# Reading a nanobody interface on a DUF2188 protein

The surface this nanobody covers is made of a stretch of beta strand, one face of a helix and the loops beside them. It offers a tryptophan, a few small side chains and several charged groups. It belongs to a DUF2188 domain-containing protein from the Rhizobium/Agrobacterium group, and the sequence shown may be just one domain of that protein.

Target: MPRAFTSISIFAFDLDDRGQPVRAWKTVYDGGEAEAVEEAKAAARSHAGALVVKREGHPVVGEEGDPIVVFQSGKIGDFD

Starting nanobody (VHH, 124 residues): QVQLVESGGGLVQAGGSLRLSCAASGRTSSISIMGWFRQAPGKEREFVAAIKWSRGTTYYADSVKGRFTISRDNAKNTVYLQMNSLKPEDTAVYYCAAKVSPGVGLRPGDFDYWGQGTQVTVSS

The two are predicted to dock like this:
């Protein structure tokens, strides 16, 4: 059955003092998937890594499907 | 050339609120992203929040998400940082910053213009 909506999130990661990727920032992106990927590519030019994740929304509040990685570049840390 | 002027810093008790403002002047039509950084004594300048000028997309560091809100007033070329539920760990000099490049590299080295900073002190 088709889903009601898709959520897209962009994450950027920097390295801590031990070289491990930690989350620098997150945004829930309100544009299209292709646009989000271009934004993540731009972020990865400066940050250590960037990631685009989408999830399919459900009619039931508070339940989301599994994350789908649609783009990643560089060093990726925990994003949940 | 862009000039940035912060205001709104001060002393506040833990749990309190402050609102910072940053007014931009000069060649402001070139600005793509404005944001806030902070620097506590003995620490590196760290990202707090940013907002895209054209679309209003906001970006937050994990340490402030849910407590701080960045917003903009395009007519006044001004961004605001509403800081709620303040903690002693939020004590720092807060710097407004702006960048021409539209990419969301949001490290200090990505920003072209900086304000003078405004002190925020949160007492326990």
């Amino acid at each position: 059955m088709p889903r009601a909506f898709t959520s897209i999130s962009i994450f950027a990661f920097d390295l801590d003092d031990r070289g491990q990727p930690v989350r620098a920032w997150k945004t829930v992106y309100d544009g299209g998937e292709a646009e989000a990927v271009e934004e993540a590519k731009a972020a990865a030019r400066s940050h250590a890594g960037a990631l685009v994740v989408k999830r399919e929304g459900h009619p039931v509040v508070g339940e989301e499907g599994d994350p789908i990685v649609v783009f990643q570049s560089g060093k990726i840390g925990d994003f949940d | 050339q862009v000039q940035l002027v912060e205001s709104g810093g001060g002393l506040v008790q833990a749990g309190g609120s402050l609102r910072l403002s940053c007014a931009a002047s000069g060649r402001t039509s070139s600005i793509s992203i404005m944001g806030w950084f902070r620097q506590a004594p003995g620490k590196e300048r760290e990202f707090v929040a940013a907002i895209k000028w054209s679309r209003g997309t906001t970006y937050y560091a994990d340490s402030v998400k849910g407590r701080f809100t960045i917003s903009r007033d395009n007519a006044k070329n001004t961004v605001y940082l509403q800081m709620n539920s303040l903690k002693p760990e939020d004590t720092a000099v807060y710097y407004c910053a702006a960048k021409v490049s539209p990419g969301v590299g949001l490290r200090p080295g990505d920003f072209d213009y900086w304000g003078q900073g405004t002190q925020v002190t949160v007492s326990s």

Residues are numbered sequentially along each chain, without an antibody numbering scheme. All structures and outcomes here are computed rather than measured, so every statement about binding is a prediction from a scored model of the interface.

At the start, the binder's CDR2 lies along target residues W25 to D30, while CDR3 reaches the helix bearing E39, A43 and S46. From the framework, F47 rests on target W25 and D62 pairs with target R23. Each variant is built on the best design so far, called the parent, and compared with it. Substitutions are always in the binder.

## 1. Y59W, V104A and L106V

All three original residues touch target W25. In CDR2, Y59 also contacts T27 and hydrogen-bonds to E39. In CDR3, V104 meets E39 and A43, and the backbone of L106 hydrogen-bonds to H47.

The variant ranks far lower, and the starting design remains the parent. No reliable pose emerges. Enlarging one side chain while trimming two may spoil the fit around W25, but their effects cannot be separated.

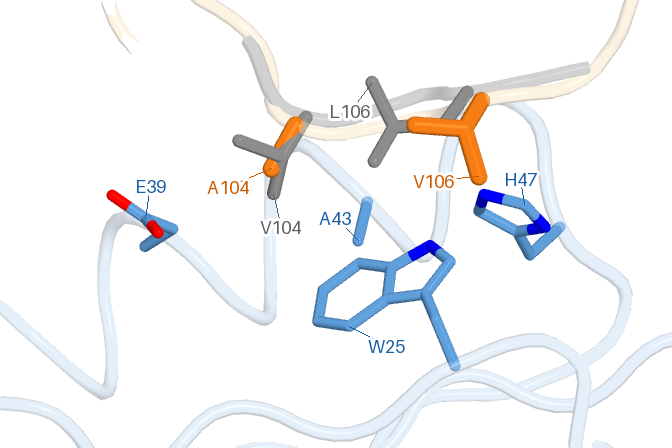
V104A and L106V laid onto the parent's pose near target W25, E39, A43 and H47, with old side chains in gray, new ones in orange and target residues in blue. Each close-up shows one of several predicted models, with close polar atoms joined by dashes; the description keeps to bonds found in a majority of the models.

## 2. Y59F

This substitution removes only the hydroxyl from Y59, which lies against target W25 and T27 and hydrogen-bonds to E39.

The variant is predicted to bind more tightly and becomes the parent. F59 keeps both packing contacts and gives up the hydrogen bond. The ring seems to be what matters: a partly buried hydroxyl must shed water, and its bond to E39 may not repay that cost.

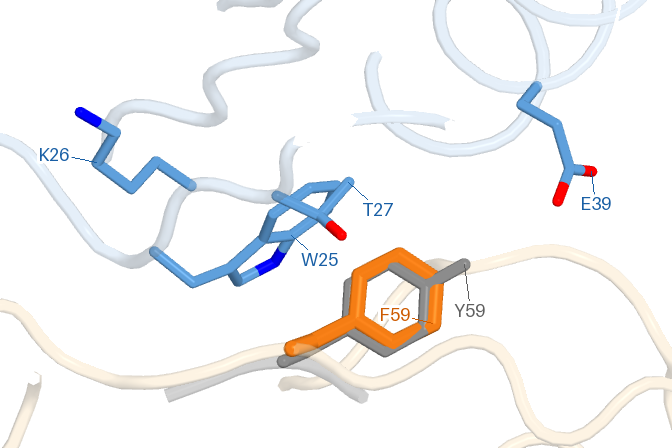
Y59F beside target W25, K26, T27 and E39.

## 3. G105Y

G105, in CDR3, only grazes target A42, A43, S46 and H47. Tyrosine puts a large ring where there was no side chain.

Predicted binding is far weaker, so G105 stays. The complex has no dependable pose. The glycine's light contact probably reflects a loop running close to the helix, with too little room for a ring.

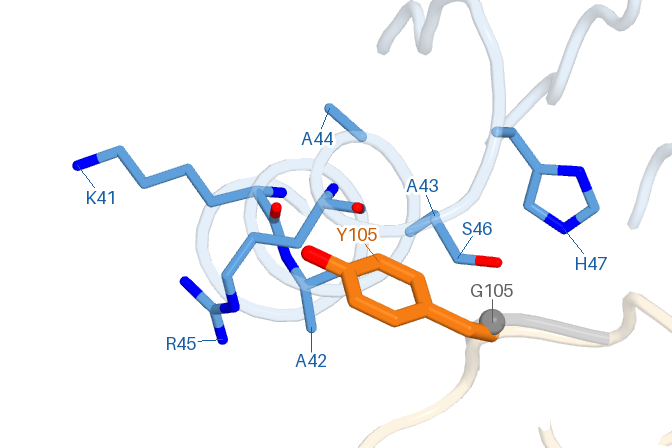
G105Y laid onto the parent's pose, beside target residues K41 through H47.

## 4. D110E

D110, in CDR3, hydrogen-bonds to target S46. Glutamate keeps the charge and adds one methylene.

By the score, this variant is far inferior, and it is dropped. E110 still bonds to S46 and even packs against it, so the contacts do not explain the loss. Perhaps the longer side chain strains the loop.

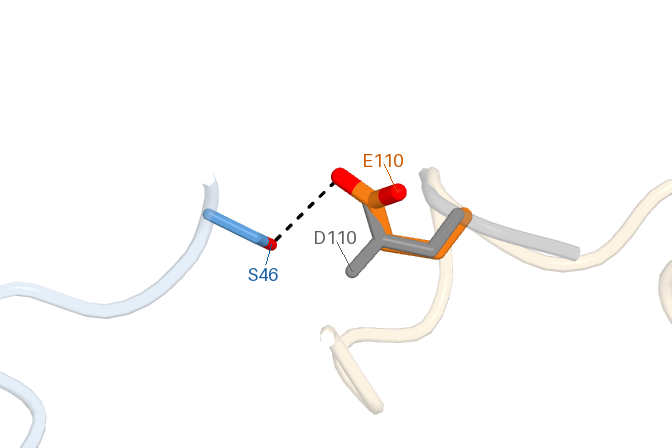
D110E next to target S46.

## 5. R107N

R107, also in CDR3, forms a salt bridge with target D14 and leans on H47. Asparagine is shorter and neutral.

The variant falls far below the parent, which keeps R107. With no trustworthy pose to inspect, a likely reason is that asparagine supplies neither the positive charge nor the long aliphatic stem that can lie against H47.

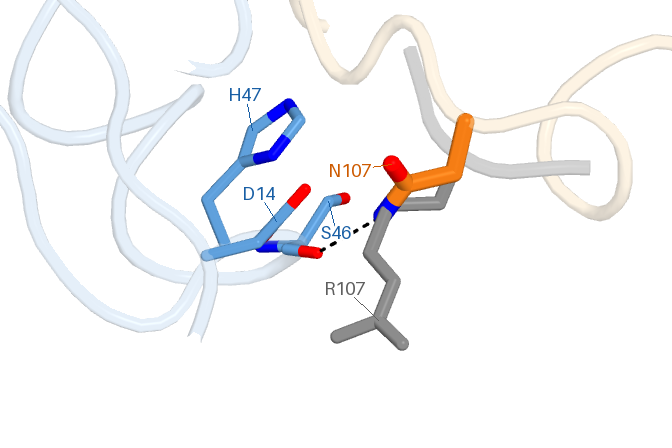
R107N with target D14, S46 and H47.

## 6. T58Q, G103A and V104F

T58, in CDR2, makes a backbone hydrogen bond to target T27. In CDR3, G103 brushes A42, and V104 sits against W25, E39 and A43.

Together the substitutions rank higher, and all three pass into the new parent. Q58 keeps the backbone bond, and A103 still only brushes A42. F104 retains W25 and E39, loses A43 and reaches I10 and Y29. A ring filling this largely hydrophobic patch is a plausible source of the gain, though no variant tests it alone.

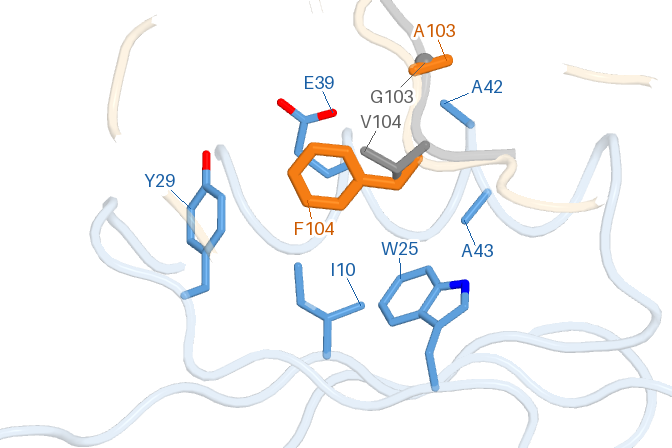
V104F and G103A among target I10, W25, Y29, E39, A42 and A43.

## 7. K52R

K52, in CDR2, forms a salt bridge with target E39. Arginine carries the same charge on a broader group with more reach.

Tighter binding is predicted, and R52 is carried forward. It pairs with both D30 and E39, while binder T57 gains a hydrogen bond to D30. The guanidinium group appears able to span two acids where lysine served one.

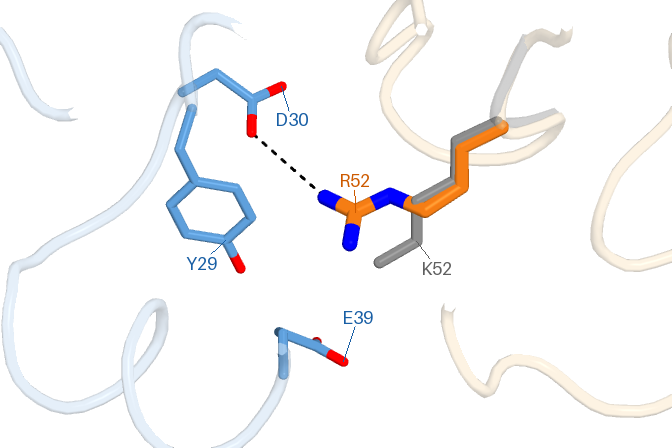
K52R near target Y29, D30 and E39.

## 8. D110T

Here D110, the hydrogen-bond partner of target S46, gives way to a neutral, branched threonine.

The result ranks far lower and is set aside, with no convincing pose. Threonine can form hydrogen bonds and glutamate keeps the charge, yet neither stands in for aspartate. The position may need both its short reach and its carboxylate.

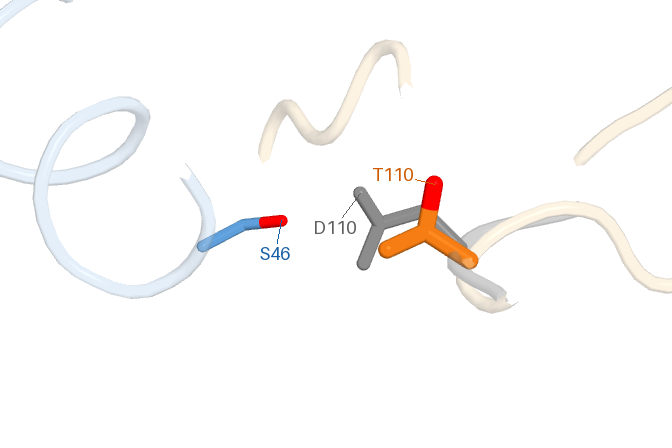
D110T laid onto the parent's pose beside target S46.

## 9. R52A, F59M and R107K

In the parent, R52 bridges target D30 and E39, and F59 lies on W25 and T27. R107 rests on H47, no longer showing its earlier salt bridge to D14.

This combination is predicted to bind more weakly and is not kept. M59 and K107 preserve the packing contacts, but A52 has no steady partner, and the bond from binder T57 to D30 disappears. Losing that polar network is the likeliest cause, although the other two substitutions may contribute.

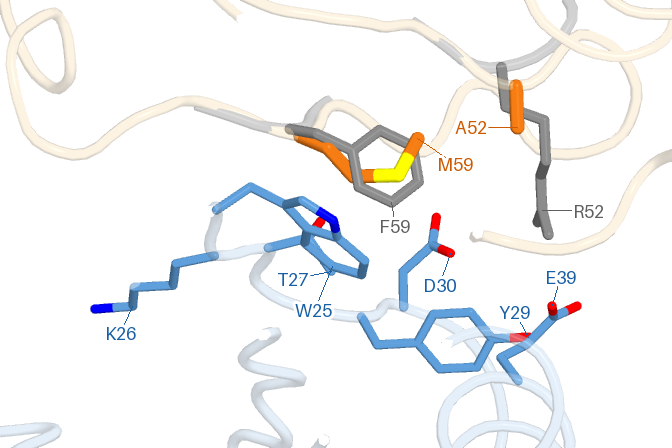
F59M and R52A with target W25, K26, T27, Y29, D30 and E39.

## 10. L106Y

L106 sets its side chain against target W25 and its backbone against H47, where it makes a hydrogen bond. Tyrosine is longer, flatter and polar at its tip.

The variant is far inferior by the score, so leucine remains. No pose is well supported. The ring may not fit beside W25 without pulling the backbone away from H47.

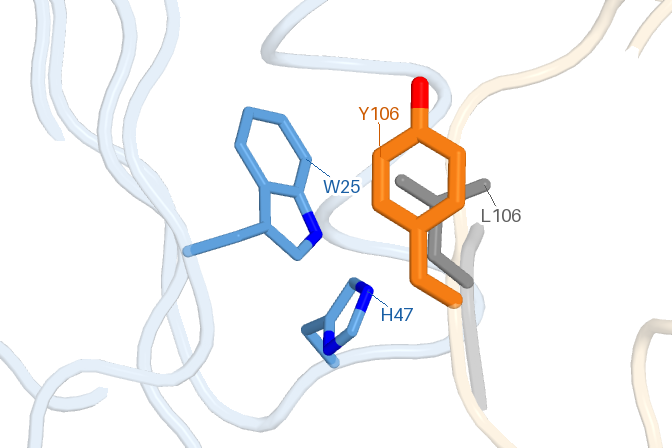
L106Y laid onto the parent's pose near target W25 and H47.

## 11. F59V

The ring of F59 covers target W25 and T27. Valine is also hydrophobic, but smaller and branched near the backbone.

A much lower rank leaves the parent unchanged. V59 still touches both residues, so the list of partners alone does not account for the drop. It presumably covers them less fully.

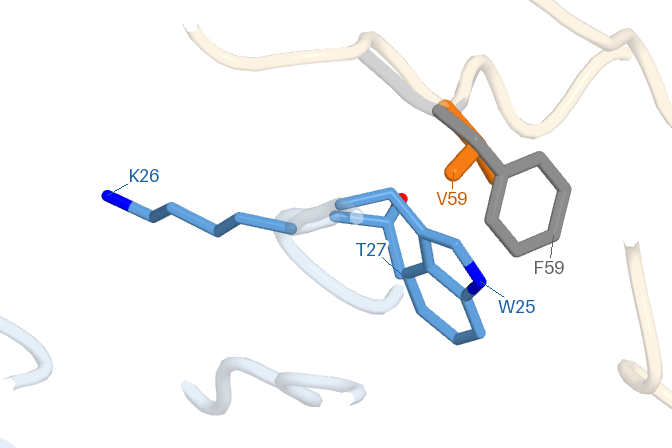
F59V against target W25, K26 and T27.

## 12. F59W

The same phenyl ring on target W25 and T27 is now enlarged to an indole.

The model predicts far weaker binding and gives no credible pose, so F59 stays. Tryptophan, previously tried here in company in variant 1, is now unfavorable on its own. Together with valine, it suggests a space closely matched to a single six-membered ring.

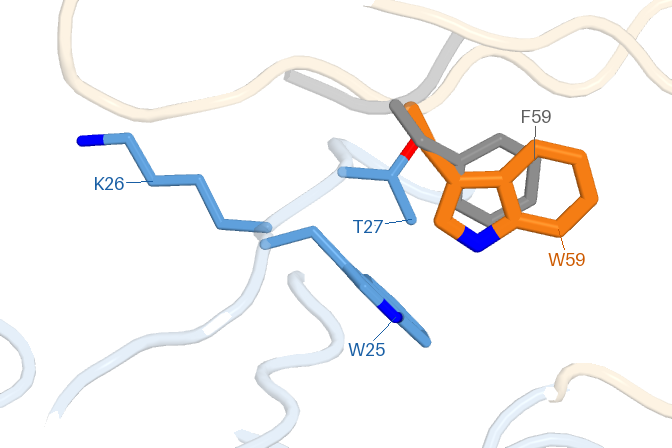
F59W with target W25, K26 and T27.

## 13. G105H

In the current parent, G105 skims target A43, S46 and H47. Histidine introduces a polar ring smaller than tyrosine's.

This variant ranks far lower and is discarded. Its placement on the target is uncertain, but even a five-membered ring probably crowds the helix.

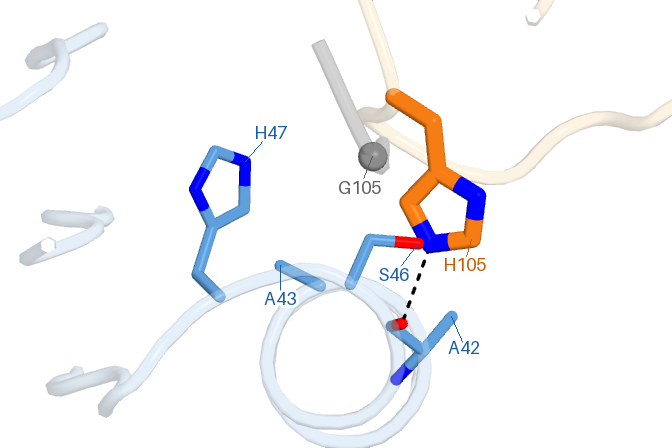
G105H near target A42, A43, S46 and H47.

## 14. G105A

Alanine adds just a methyl group where G105 passes target A43, S46 and H47.

The variant ranks about level with the parent, which keeps its glycine. A105 makes the same faint contacts. There seems to be room for a methyl but little to gain from it, and glycine's special flexibility does not appear essential.

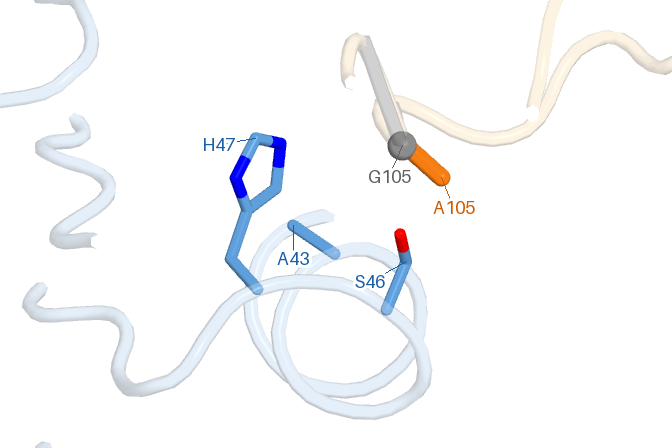
G105A beside target A43, S46 and H47.

## 15. G105W

Tryptophan places the largest side chain at G105, which has only slight contact with target A43, S46 and H47.

Binding is predicted to be much weaker, and the parent stands. As with tyrosine and histidine, no reliable pose is found. Three rings with the same result point to a limit on size.

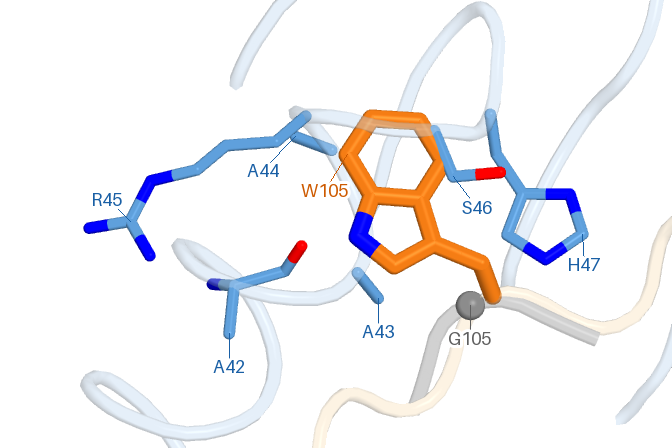
G105W laid onto the parent's pose along target residues A42 through H47.

## 16. R55N, T57M and F59Y

All three positions are in CDR2. R55 hydrogen-bonds to the backbone of target D30, T57 also bonds to D30, and F59, here returned to tyrosine, packs against W25 and T27.

By the score the trio is far inferior, and none of it is retained. The pose is unresolved. Methionine lacks threonine's hydroxyl, asparagine lacks arginine's reach, and tyrosine already ranked below phenylalanine, so any of them could contribute.

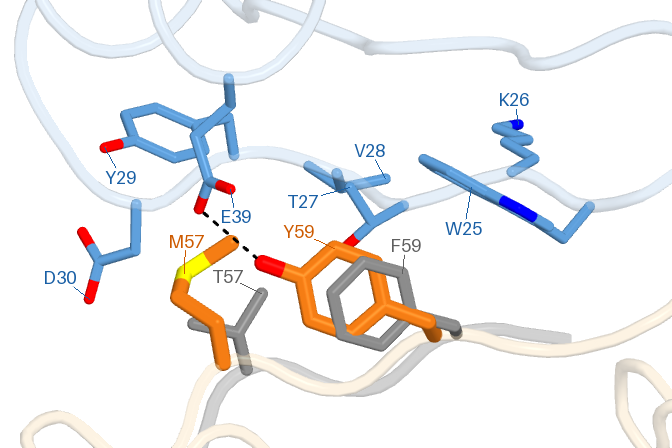
F59Y and T57M alongside target residues W25 through D30 and E39.

## 17. F59R

Arginine replaces the F59 ring on target W25 and T27 with a flexible, charged side chain.

The variant lands far lower in the ranking, without a dependable pose, and F59 is kept. Although target E39 is nearby, burying a charge probably costs too much in a spot suited to a nonpolar ring.

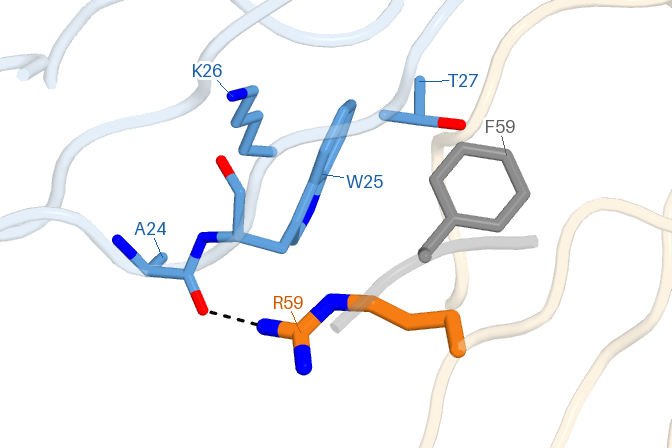
F59R near target A24, W25, K26 and T27.

## 18. R52Y

R52 holds salt bridges to target D30 and E39. Tyrosine offers bulk and a hydroxyl, but no charge.

Far weaker binding is predicted, so arginine stays. The model settles on no clear pose. A rigid, neutral ring is presumably a poor partner for two carboxylates.

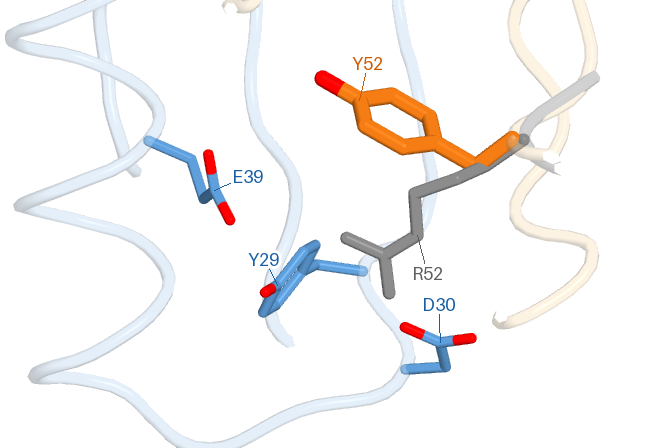
R52Y laid onto the parent's pose near target Y29, D30 and E39.

## 19. R52N, G105S and D110N

R52 pairs with target D30 and E39, G105 grazes A43, S46 and H47, and D110 hydrogen-bonds to S46. Each becomes a small, neutral polar residue.

The variant ranks far lower, has no well-supported pose and is not adopted. The loss fits earlier results for neutral residues at 52 and 110, but cannot be assigned to any one substitution.

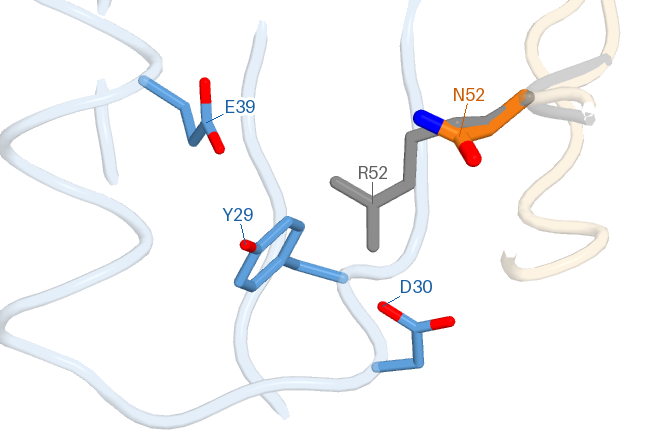
R52N laid onto the parent's pose beside target Y29, D30 and E39.

## The best design and what this target wants

The best design is variant 7, carrying K52R, T58Q, Y59F, G103A and V104F. It ranks far higher than the starting nanobody, and its interface is modelled with confidence.

Final sequence: QVQLVESGGGLVQAGGSLRLSCAASGRTSSISIMGWFRQAPGKEREFVAAIRWSRGTQFYADSVKGRFTISRDNAKNTVYLQMNSLKPEDTAVYYCAAKVSPAFGLRPGDFDYWGQGTQVTVSS

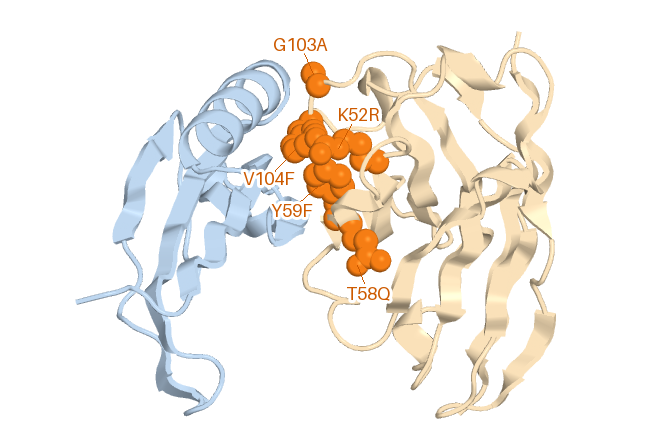
The whole final complex, with the target in pale blue, the binder in pale orange and side chains that differ from the start as orange spheres.

The predictions favor a closely fitted hydrophobic cluster around target W25, formed by binder F47, F59, F104 and L106. Phenylalanine is the best residue tried at 59, and leucine is preferred to tyrosine at 106. F104 extends the cluster to target I10 and Y29, though its support comes only from a combined substitution.

Beside this cluster, target D30 and E39 favor a positive charge at binder position 52, with arginine reaching both. Binder R55 and T57 add hydrogen bonds to D30. Along the strand, binder Q58 and Y60 make backbone bonds to target T27 and K26, and binder D62 pairs with target R23. Binder K65 sits near the like charge of target K26, a possible repulsion that remains untested.

At the helix end, the predictions favor glycine or alanine at binder position 105, a long basic side chain at 107 against target H47, and aspartate at 110 for target S46. They argue against rings at 105, neutral residues at 52, and valine, tryptophan or arginine at 59. Even modest changes need care, since glutamate at 110 keeps its hydrogen bond and still ranks far lower.